Substitutions in a minibinder against a fatty acid-binding protein-like target

The target is a fatty acid-binding protein-like protein from Saccoglossus kowalevskii.

Target sequence: MAFQGKWKHVNDDDQFDAFLDALGANALAKKVAKEIHPTFEYEKDGDTYIMRFVGFGGPTTRECKFKDGEEFDHPASIIAPGETRKVVAKILSDTAVELKTTSGTPDISEVREVVGEGEMTNTITYGTVSCKRFFKKVTE

Starting minibinder sequence: SEYARRVFGMAERLFEELIEMGEEEGMSVEEVRRNGLIVIATLAEHATPELTERIRERFREVLEEYAERVRRRQ

Modelled complex:
């Protein structure tokens, strides 16, 4: 699986501020969103994809599991603050997965893609705003 | 644990900064709530569900104190 491994957020495109504005973020929330760099770990076990949040300095803090076409509970995150929302995953290819909110707020959609050796992007759409987050693979 | 103390400490410092901004800029209670939720969501990516709930509980207290201050401004 091209997604296999740990991926650390490194930066965002120039539309990320507009996305955060749409969420109602002030200057502090925007600073926090840009300066704290989450790490996610992906694993595939048969038809099941496992995504783990990796805490500061290493421990897995939360995880979720999904399969193609199945609704699941996605943990709250910076791009979808508040409580857990329900999401459906659609496996587009070996290198791309689409995630759409089915219940909860904000009503965002995402396309997570491996776009080069050790590079992954998350393209996030919320209404008329679209932005991209960039991740690099962590070697450990 | 040391990890939990670190993350909770980060939350408290960020909530203090948010409240200071709220006082200086005259933010509504709803504006402070919204931004506190974004801060919490960012930290939740690095915290267990139990720690996240403790951070949320702390923010509810902070927000109630801020709401009282907003009422006095009126």
């Amino acid at each position: 699986m091209a997604f296999q491994g740990k991926w650390k957020h490194v930066n965002d495109d120039d539309q990320f501020d507009a996305f955060l504005d749409a969420l109602g973020a002030n200057a502090l929330a925007k600073k926090v969103a840009k300066e704290i760099h989450p790490t996610f770990e992906y694993e595939k076990d048969g038809d099941t994809y496992i995504m783990r949040f990796v805490g500061f300095g290493g421990p897995t803090t939360r995880e979720c599991k999904f399969k193609d076409g199945e609704e699941f509970d996605h943990p709250a995150s910076i791009i979808a603050p508040g409580e857990t929302r329900k999401v459906v995953a659609k496996i587009l290819s070996d290198t791309a997965v689409e995630l759409k909110t089915t219940s909860g707020t904000p009503d965002i959609s995402e396309v997570r893609e491996v776009v080069g050796e050790g590079e992954m992007t998350n393209t996030i759409t919320y209404g008329t705003v679209s932005c991209k987050r960039f991740f690099k693979k962590v070697t450990e | 644990s040391e990890y939990a103390r670190r993350v909770f400490g980060m939350a408290e410092r960020l909530f203090e900064e948010l409240i200071e901004m709220g006082e200086e800029e005259g933010m509504s209670v709803e504006e402070v709530r919204r931004n506190g939720l974004i801060v919490i969501a960012t930290l939740a990516e690095h915290a267990t569900p139990e720690l996240t709930e403790r951070i949320r509980e702390r923010f509810r207290e902070v927000l109630e104190e801020y709401a009282e201050r907003v009422r006095r401004r009126q």

Every structure and outcome described here was predicted by computation, and none was measured.

In round 1, the binder substitution Leu14Lys made predicted binding weaker than in the starting design. Leu14, in the binder's first helix, had rested against the target's Val32. Lysine kept that contact and added a salt bridge to the target's Glu35. The new charge pair probably did not repay the loss of a fully nonpolar neighbour for the valine, and Leu14 stayed.

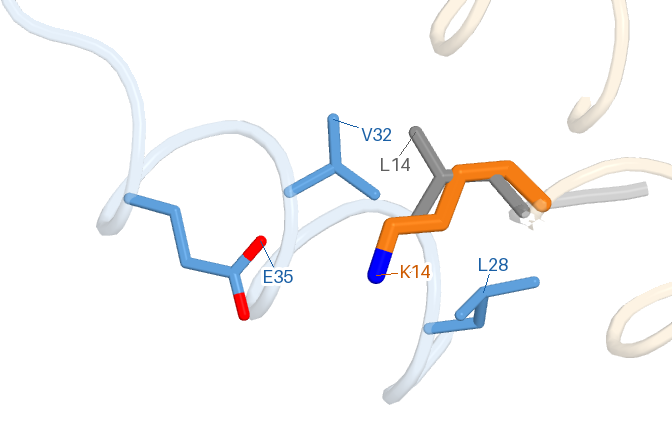
Leu14Lys beside the target's Leu28, Val32 and Glu35, with the old side chain in gray, the new one in orange and target residues in blue. In every panel, a dashed line is a polar contact in that particular model; a bond that most other predictions lack is treated as absent in the text.

Round 2 tried Asn35Tyr, and the modelled interface deteriorated sharply. From the binder's second helix, Asn35 had hydrogen-bonded to the backbone of the target's Gly24 and Asn26 while lying against Ala25. With tyrosine, the binder could not be placed reliably. A long aromatic side chain probably cannot reproduce the close bonds that a short amide makes with a loop.

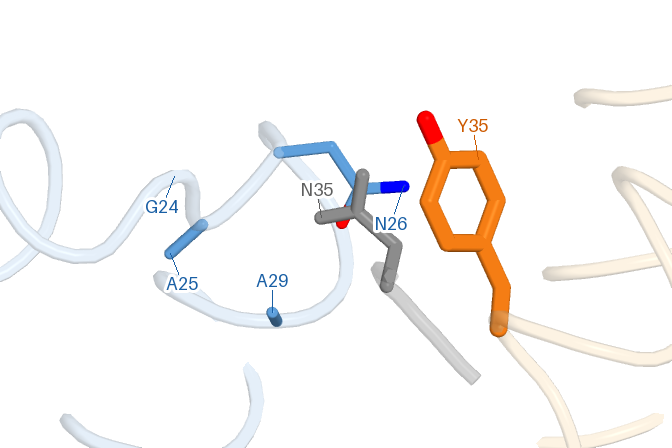
Asn35Tyr with the target's Gly24, Ala25, Asn26 and Ala29.

Asn35Leu, in round 3, also came out far behind in the prediction and gave no dependable binding arrangement. Leucine is close to asparagine in size, but its side chain cannot form hydrogen bonds. This suggests that the target's loop needs a polar partner as well as a good fit. Asn35 was retained.

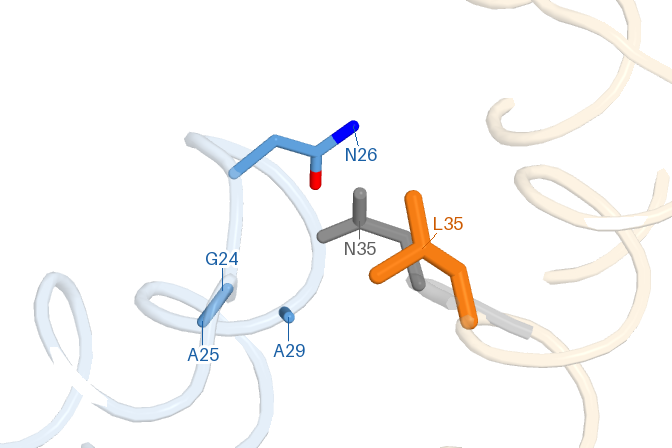
Asn35Leu with the target's Gly24, Ala25, Asn26 and Ala29.

With Ala41Leu in round 4, predicted binding was much weaker. Ala41, in the second helix, had sat against Ser77 and Pro81 in another target loop, whereas the leucine variant had no trustworthy placement. Alanine lets a helix approach a surface closely, and there was probably little room for more. The starting design remained the best design so far.

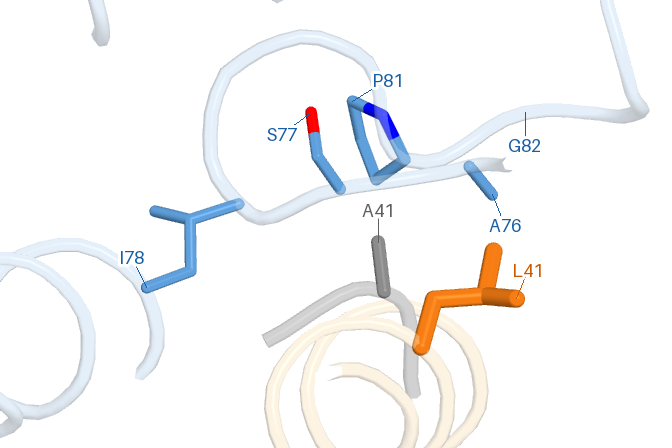
Ala41Leu with the target's loop residues Ala76, Ser77, Ile78, Pro81 and Gly82.

Round 5 combined Leu18Val and Ile38Leu, and the pair came out behind in the prediction. Valine at 18 still touched the target's Leu28. Ile38, in the second helix, had reached the target's Ala25, Ala29 and Pro81, but leucine kept only Ala29. The binder shifted, gaining some contacts through Tyr3 and Met10 while its Asn35 lost the hydrogen bond to the target's Gly24. Side-chain shape seems to matter even among similar nonpolar residues, though either substitution could have caused the shift. Neither was kept.

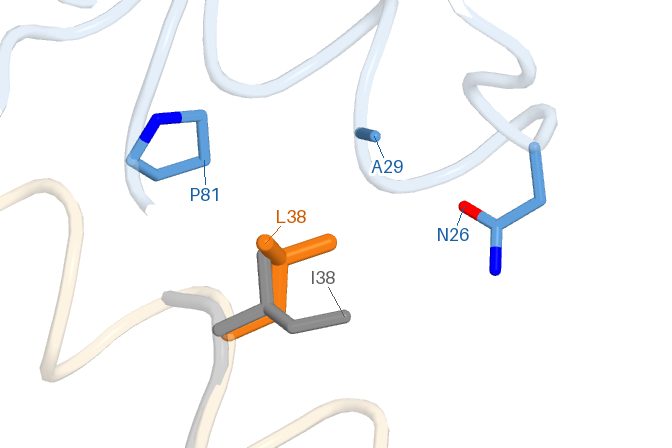
Ile38Leu with the target's Asn26, Ala29 and Pro81, the old binder laid onto the new pose.

In round 6, Pro49Asp improved the modelled interface. Pro49, at the start of the binder's third helix, had simply leaned on the target's Arg62. Aspartate preserved the contact and added a salt bridge. Nearby, the backbone of the binder's Ala47 gained a hydrogen bond to Arg62, and its His46 exchanged the target's Ile36 for Gly55. Aspartate suits the start of a helix and complements arginine's positive charge, which plausibly explains the gain. This became the best design so far.

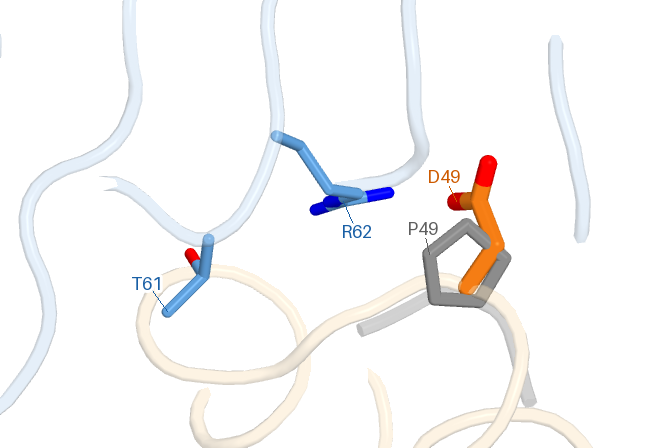
Pro49Asp with the target's Thr61 and Arg62.

Arg6Gly and Leu18Arg, made together in round 7, left predicted binding far weaker. In the first helix, Arg6 had lain against the target's Phe56 and Leu18 against its Leu28; afterwards the binder's position was uncertain. Glycine removes a side chain and tends to loosen a helix, while arginine brings charge to a nonpolar contact. Either could have been responsible, and both were discarded.

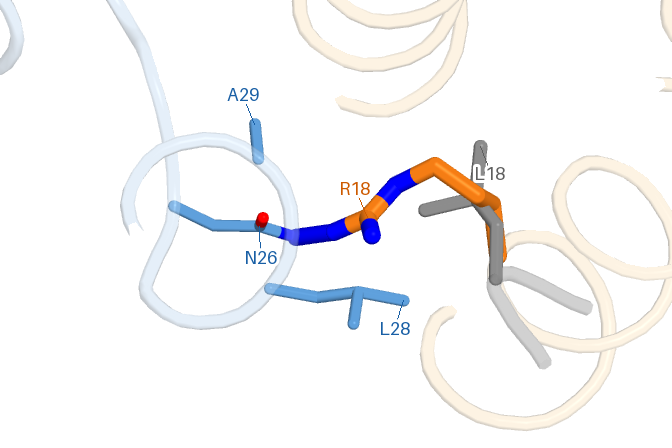
Leu18Arg with the target's Asn26, Leu28 and Ala29.

Round 8 introduced His46Phe, and the modelled interface deteriorated. His46, at the end of the second helix, had touched the target's Pro38, Gly55 and Phe56. Phenylalanine held these and added Ile36, but the binder's Tyr3 lost the target's Gly55 and Pro59, and its Val7 lost Phe56. The larger, nonpolar ring may have gained locally at the first helix's expense. Histidine stayed.

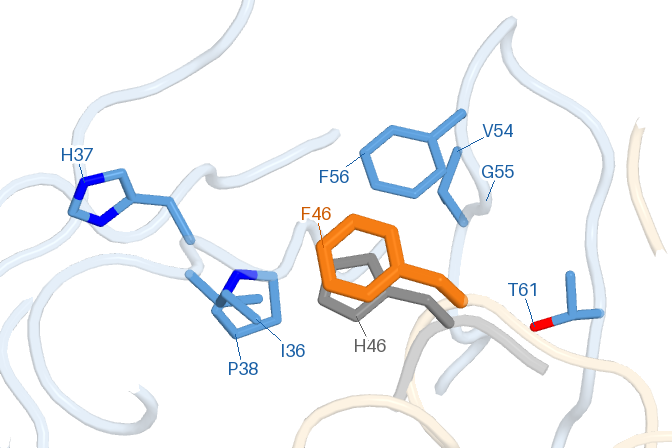
His46Phe with the target's Ile36, His37, Pro38, Gly55 and Phe56.

The pairing of Ala41Val and Asp49Gln in round 9 came out far behind in the prediction. Valine added the target's Ala76 to the Ser77 and Pro81 contacts. Neutral glutamine gave up both the contact and the salt bridge with the target's Arg62 and only grazed Thr61. The binder's Tyr3 and Val7 also lost contacts. Crowding at 41 and the missing charge at 49 may both have contributed, and the pair was dropped.

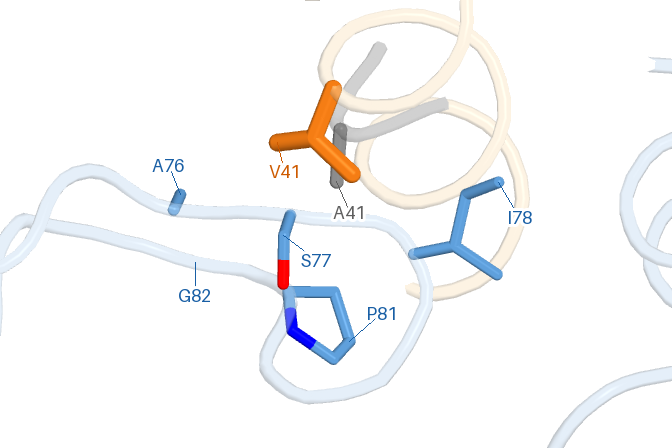
Ala41Val with the target's Ala76, Ser77, Ile78 and Pro81.

Predicted binding was much weaker after Ala44Phe in round 10, so it was not adopted. Ala44, in the second helix, had hydrogen-bonded through its backbone to the target's Arg62, which phenylalanine merely brushed. New contacts appeared at binder positions 43, 45 and 46, but Tyr3 lost its hydrogen bond to the backbone of the target's Phe56, and Ala41 lost the target's Pro81. In these surroundings, the ring seems to have disturbed how the helix sat.

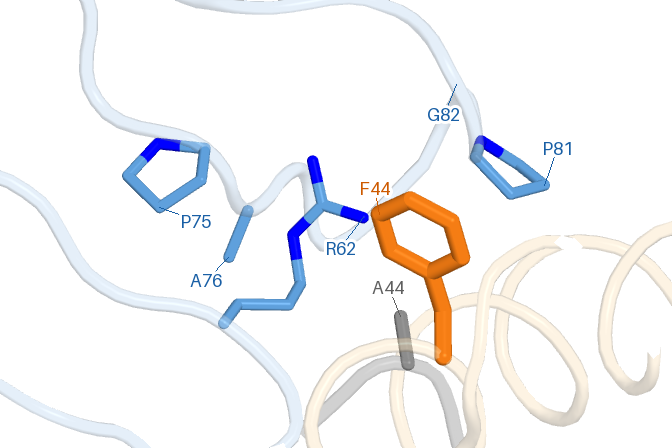
Ala44Phe with the target's Arg62, Pro75, Ala76 and Pro81.

Round 11 brought Leu37Gln and Val39Ile, both in the second helix, and the design came out ahead in the prediction. Position 37 had only marginal contact with the target's Pro81 before and after. Val39 had no consistent target partner, whereas the slightly longer isoleucine reached the target's Leu28. That nonpolar contact is a plausible source of the gain, although a polar residue may also suit position 37, and neither substitution was tested alone. Both joined Asp49 in the best design so far.

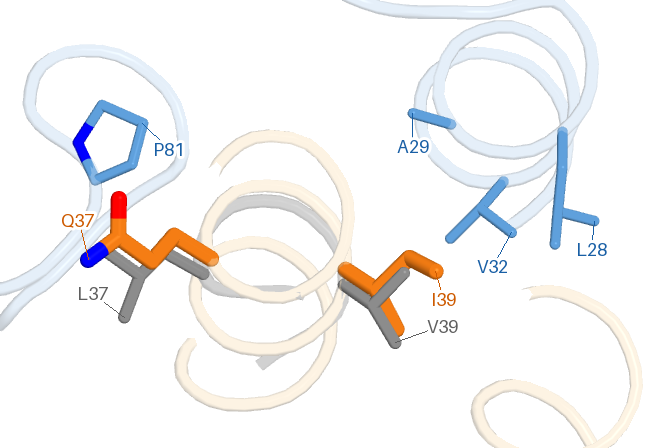
Val39Ile and Leu37Gln with the target's Leu28, Ala29, Val32 and Pro81.

In round 12, Ile38Ser with Glu45Asn made the modelled interface deteriorate greatly. Ile38 had by then nestled among the target's Leu23, Ala25, Ala29 and Ile78, and small, polar serine made only faint contacts. Glu45, in the second helix, had lain against the target's Pro38, Phe53 and Ser77. Asparagine kept Phe53, touched Ala76 and formed hydrogen bonds with Thr61 and Ser77, but lost Pro38. The new polar contacts apparently could not make up for shortening both side chains, and both were set aside.

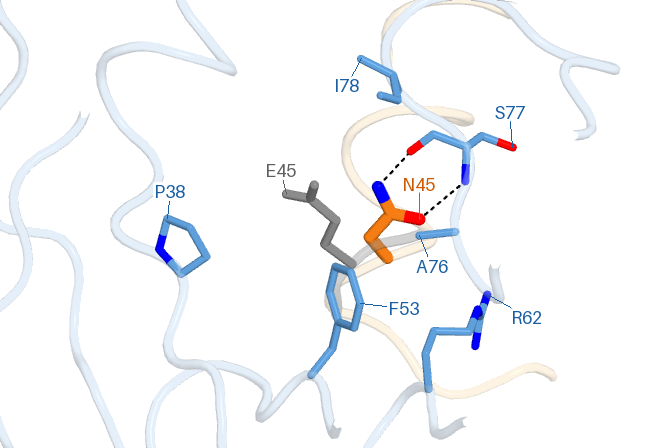
Glu45Asn with the target's Pro38, Phe53, Ala76, Ser77 and Ile78.

Thr42Ser, in round 13, weakened predicted binding. From the second helix, Thr42 had pressed against the target's Val32 and Ile36, which serine scarcely reached. Serine retains threonine's hydroxyl but lacks its methyl group, so that small nonpolar piece probably helped fill the space beside these residues. Threonine remained.

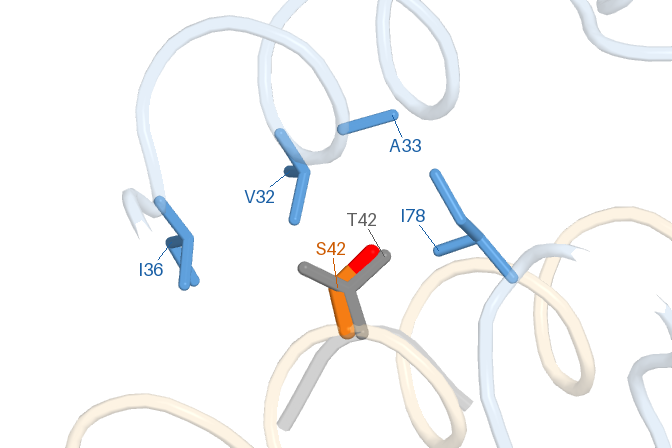
Thr42Ser with the target's Val32, Ala33, Ile36 and Ile78.

Round 14 tested Val7Arg, which came out behind in the prediction and was not kept. Val7, in the first helix, had lightly touched the target's Phe56, and arginine instead skimmed Ile36. Some contacts formed elsewhere, but the binder's Met10 lost the target's Phe56 and its Tyr3 lost Pro59. A long, charged side chain may have unsettled this largely nonpolar cluster without finding a partner of its own.

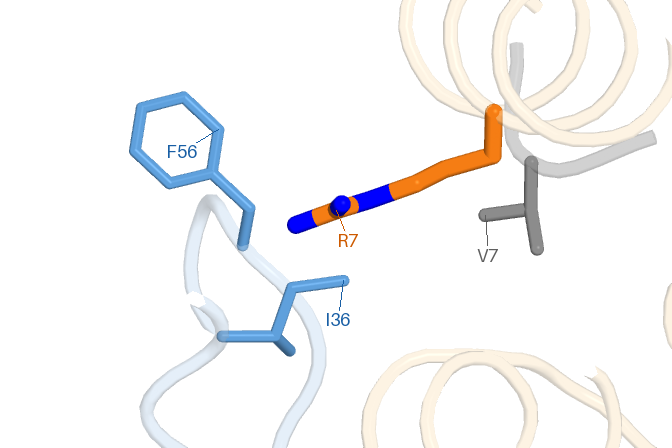
Val7Arg with the target's Ile36 and Phe56.

With Glu17Asp in round 15, predicted binding was essentially unchanged. Glu17, in the first helix, had rested on the target's Leu28, and the shorter aspartate kept the charge but hardly reached it. That contact therefore seems to contribute little. The best design so far kept its glutamate.

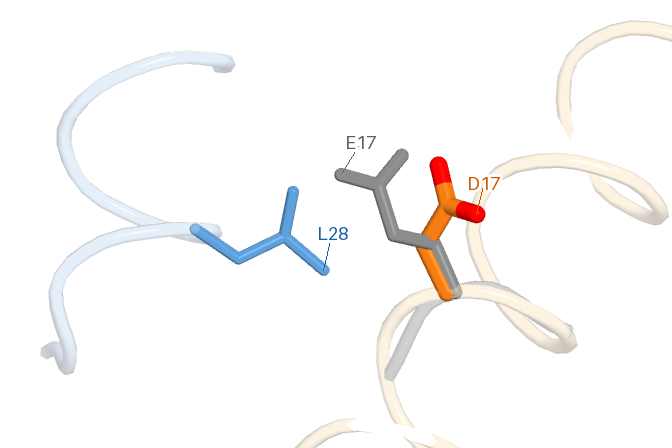
Glu17Asp with the target's Leu28.

Round 16 paired Ile39Val with Glu45Met, and predicted binding was far weaker. Returning to valine removed position 39's contact with the target's Leu28. Methionine matched glutamate's contacts with the target's Pro38, Phe53 and Ser77, and its backbone hydrogen-bonded to Thr61. The contacts alone do not explain so large a drop; glutamate's acidic tip may matter, but its effect was not isolated. Ile39 and Glu45 stayed.

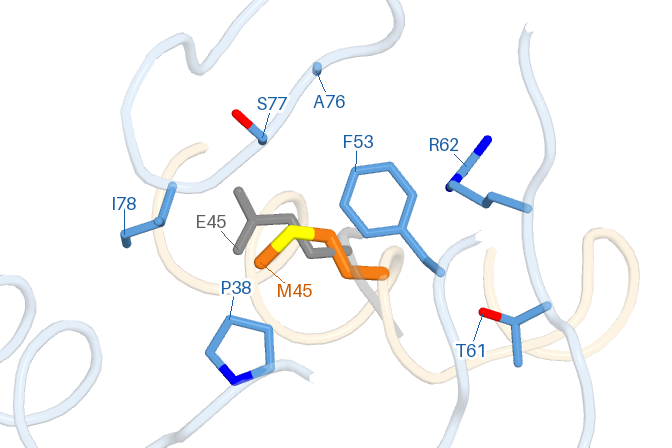
Glu45Met with the target's Pro38, Phe53, Thr61 and Ser77.

After Met21Thr and Ala41His in round 17, the modelled interface deteriorated markedly. Met21, in the first helix, had covered part of the target's Leu28, while the shorter threonine just grazed Asn26. Histidine at 41 traded the target's Ser77 and Pro81 for Ala76 and Ile78. The result fits a shortage of room at 41, though uncovering Leu28 could also have been costly. Neither was carried forward.

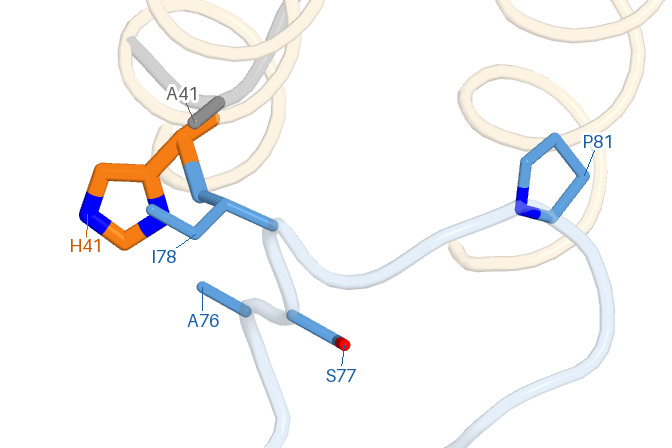
Ala41His with the target's Ala76, Ser77, Ile78 and Pro81.

Thr42Phe and Ala44Phe, in round 18, came out behind in the prediction and were discarded. Phe42 left the target's Val32 and Ile36 for Leu20 and Ala33. Ala44 had only brushed the target's Arg62 and Ala76 in the best design so far; Phe44 lay against both and Pro75, with a backbone hydrogen bond to Arg62. However, the binder's Asn35, Ala41 and Thr48 lost contacts with the target's Ala29, Pro81 and Thr61, respectively. The rings apparently found room at the cost of the surrounding fit.

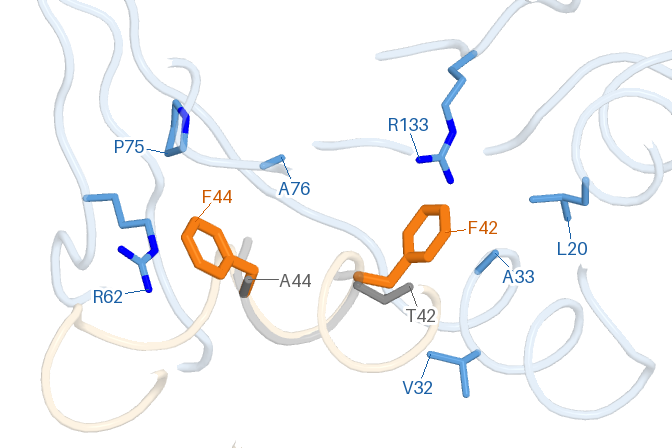
Thr42Phe and Ala44Phe with the target's Leu20, Val32, Ala33, Arg62, Pro75 and Ala76.

In round 19, Asn35Arg with Thr42Trp gave much weaker predicted binding. Asn35 had bonded to the target's Gly24 and Asn26, and Thr42 had fitted against its Val32 and Ile36, but the variant had no reliable placement. Both replacements were far bulkier and may not have fitted. Since other substitutions at 35 had this effect alone, tryptophan's share is unknown. Neither was kept.

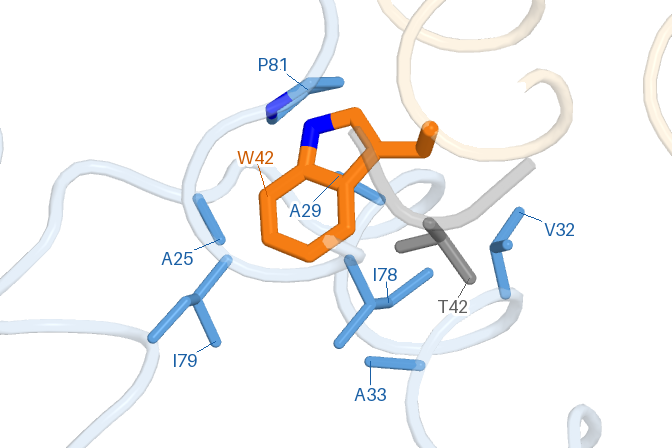
Thr42Trp with the target's Ala29, Val32, Ala33 and Ile78.

The best design overall came from round 11 and carried Leu37Gln, Val39Ile and Pro49Asp. It came out far ahead of the starting design in the prediction, with a confidently modelled interface.

Final minibinder sequence: SEYARRVFGMAERLFEELIEMGEEEGMSVEEVRRNGQIIIATLAEHATDELTERIRERFREVLEEYAERVRRRQ

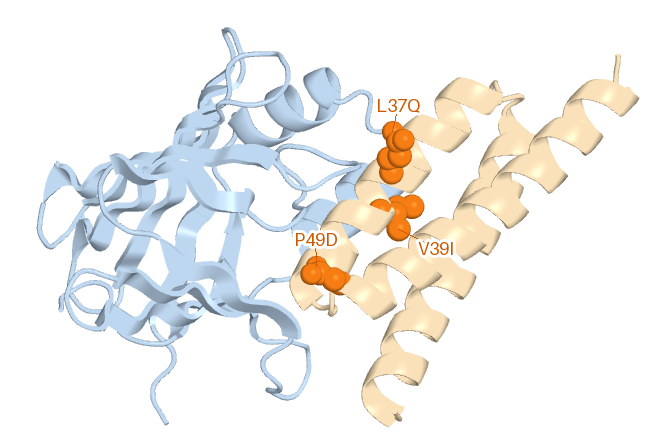
The whole final complex, with the target in pale blue, the binder in pale orange and the side chains that differ from the start as orange spheres.

For this target, the predictions favor a closely fitted second helix. They favor asparagine at binder position 35 for bonding to the backbone of the target's Gly24 and Asn26, alanine at 41 against its Ser77 and Pro81, and threonine at 42 against its Val32 and Ile36. Alanine at 44, histidine at 46 and an aspartate at 49 facing the target's Arg62 complete that end of the interface. With less certainty, because their substitutions came in pairs, they favor isoleucine at 38 and 39 and glutamate at 45.

In the binder's first helix, the predictions favor keeping Leu14 against the target's Val32, and Val7 near the cluster that Tyr3 and Met10 form around the target's Phe56. Met21 lies on the target's Leu28 in the preferred design, while position 17 tolerates either acidic residue. The predictions argue against bulk at 41, 42 and 44, trimming 42 to serine, replacing Asn35, and positive charges at 7 or 14. An extra contact was often not enough when the existing fit was disturbed to make it.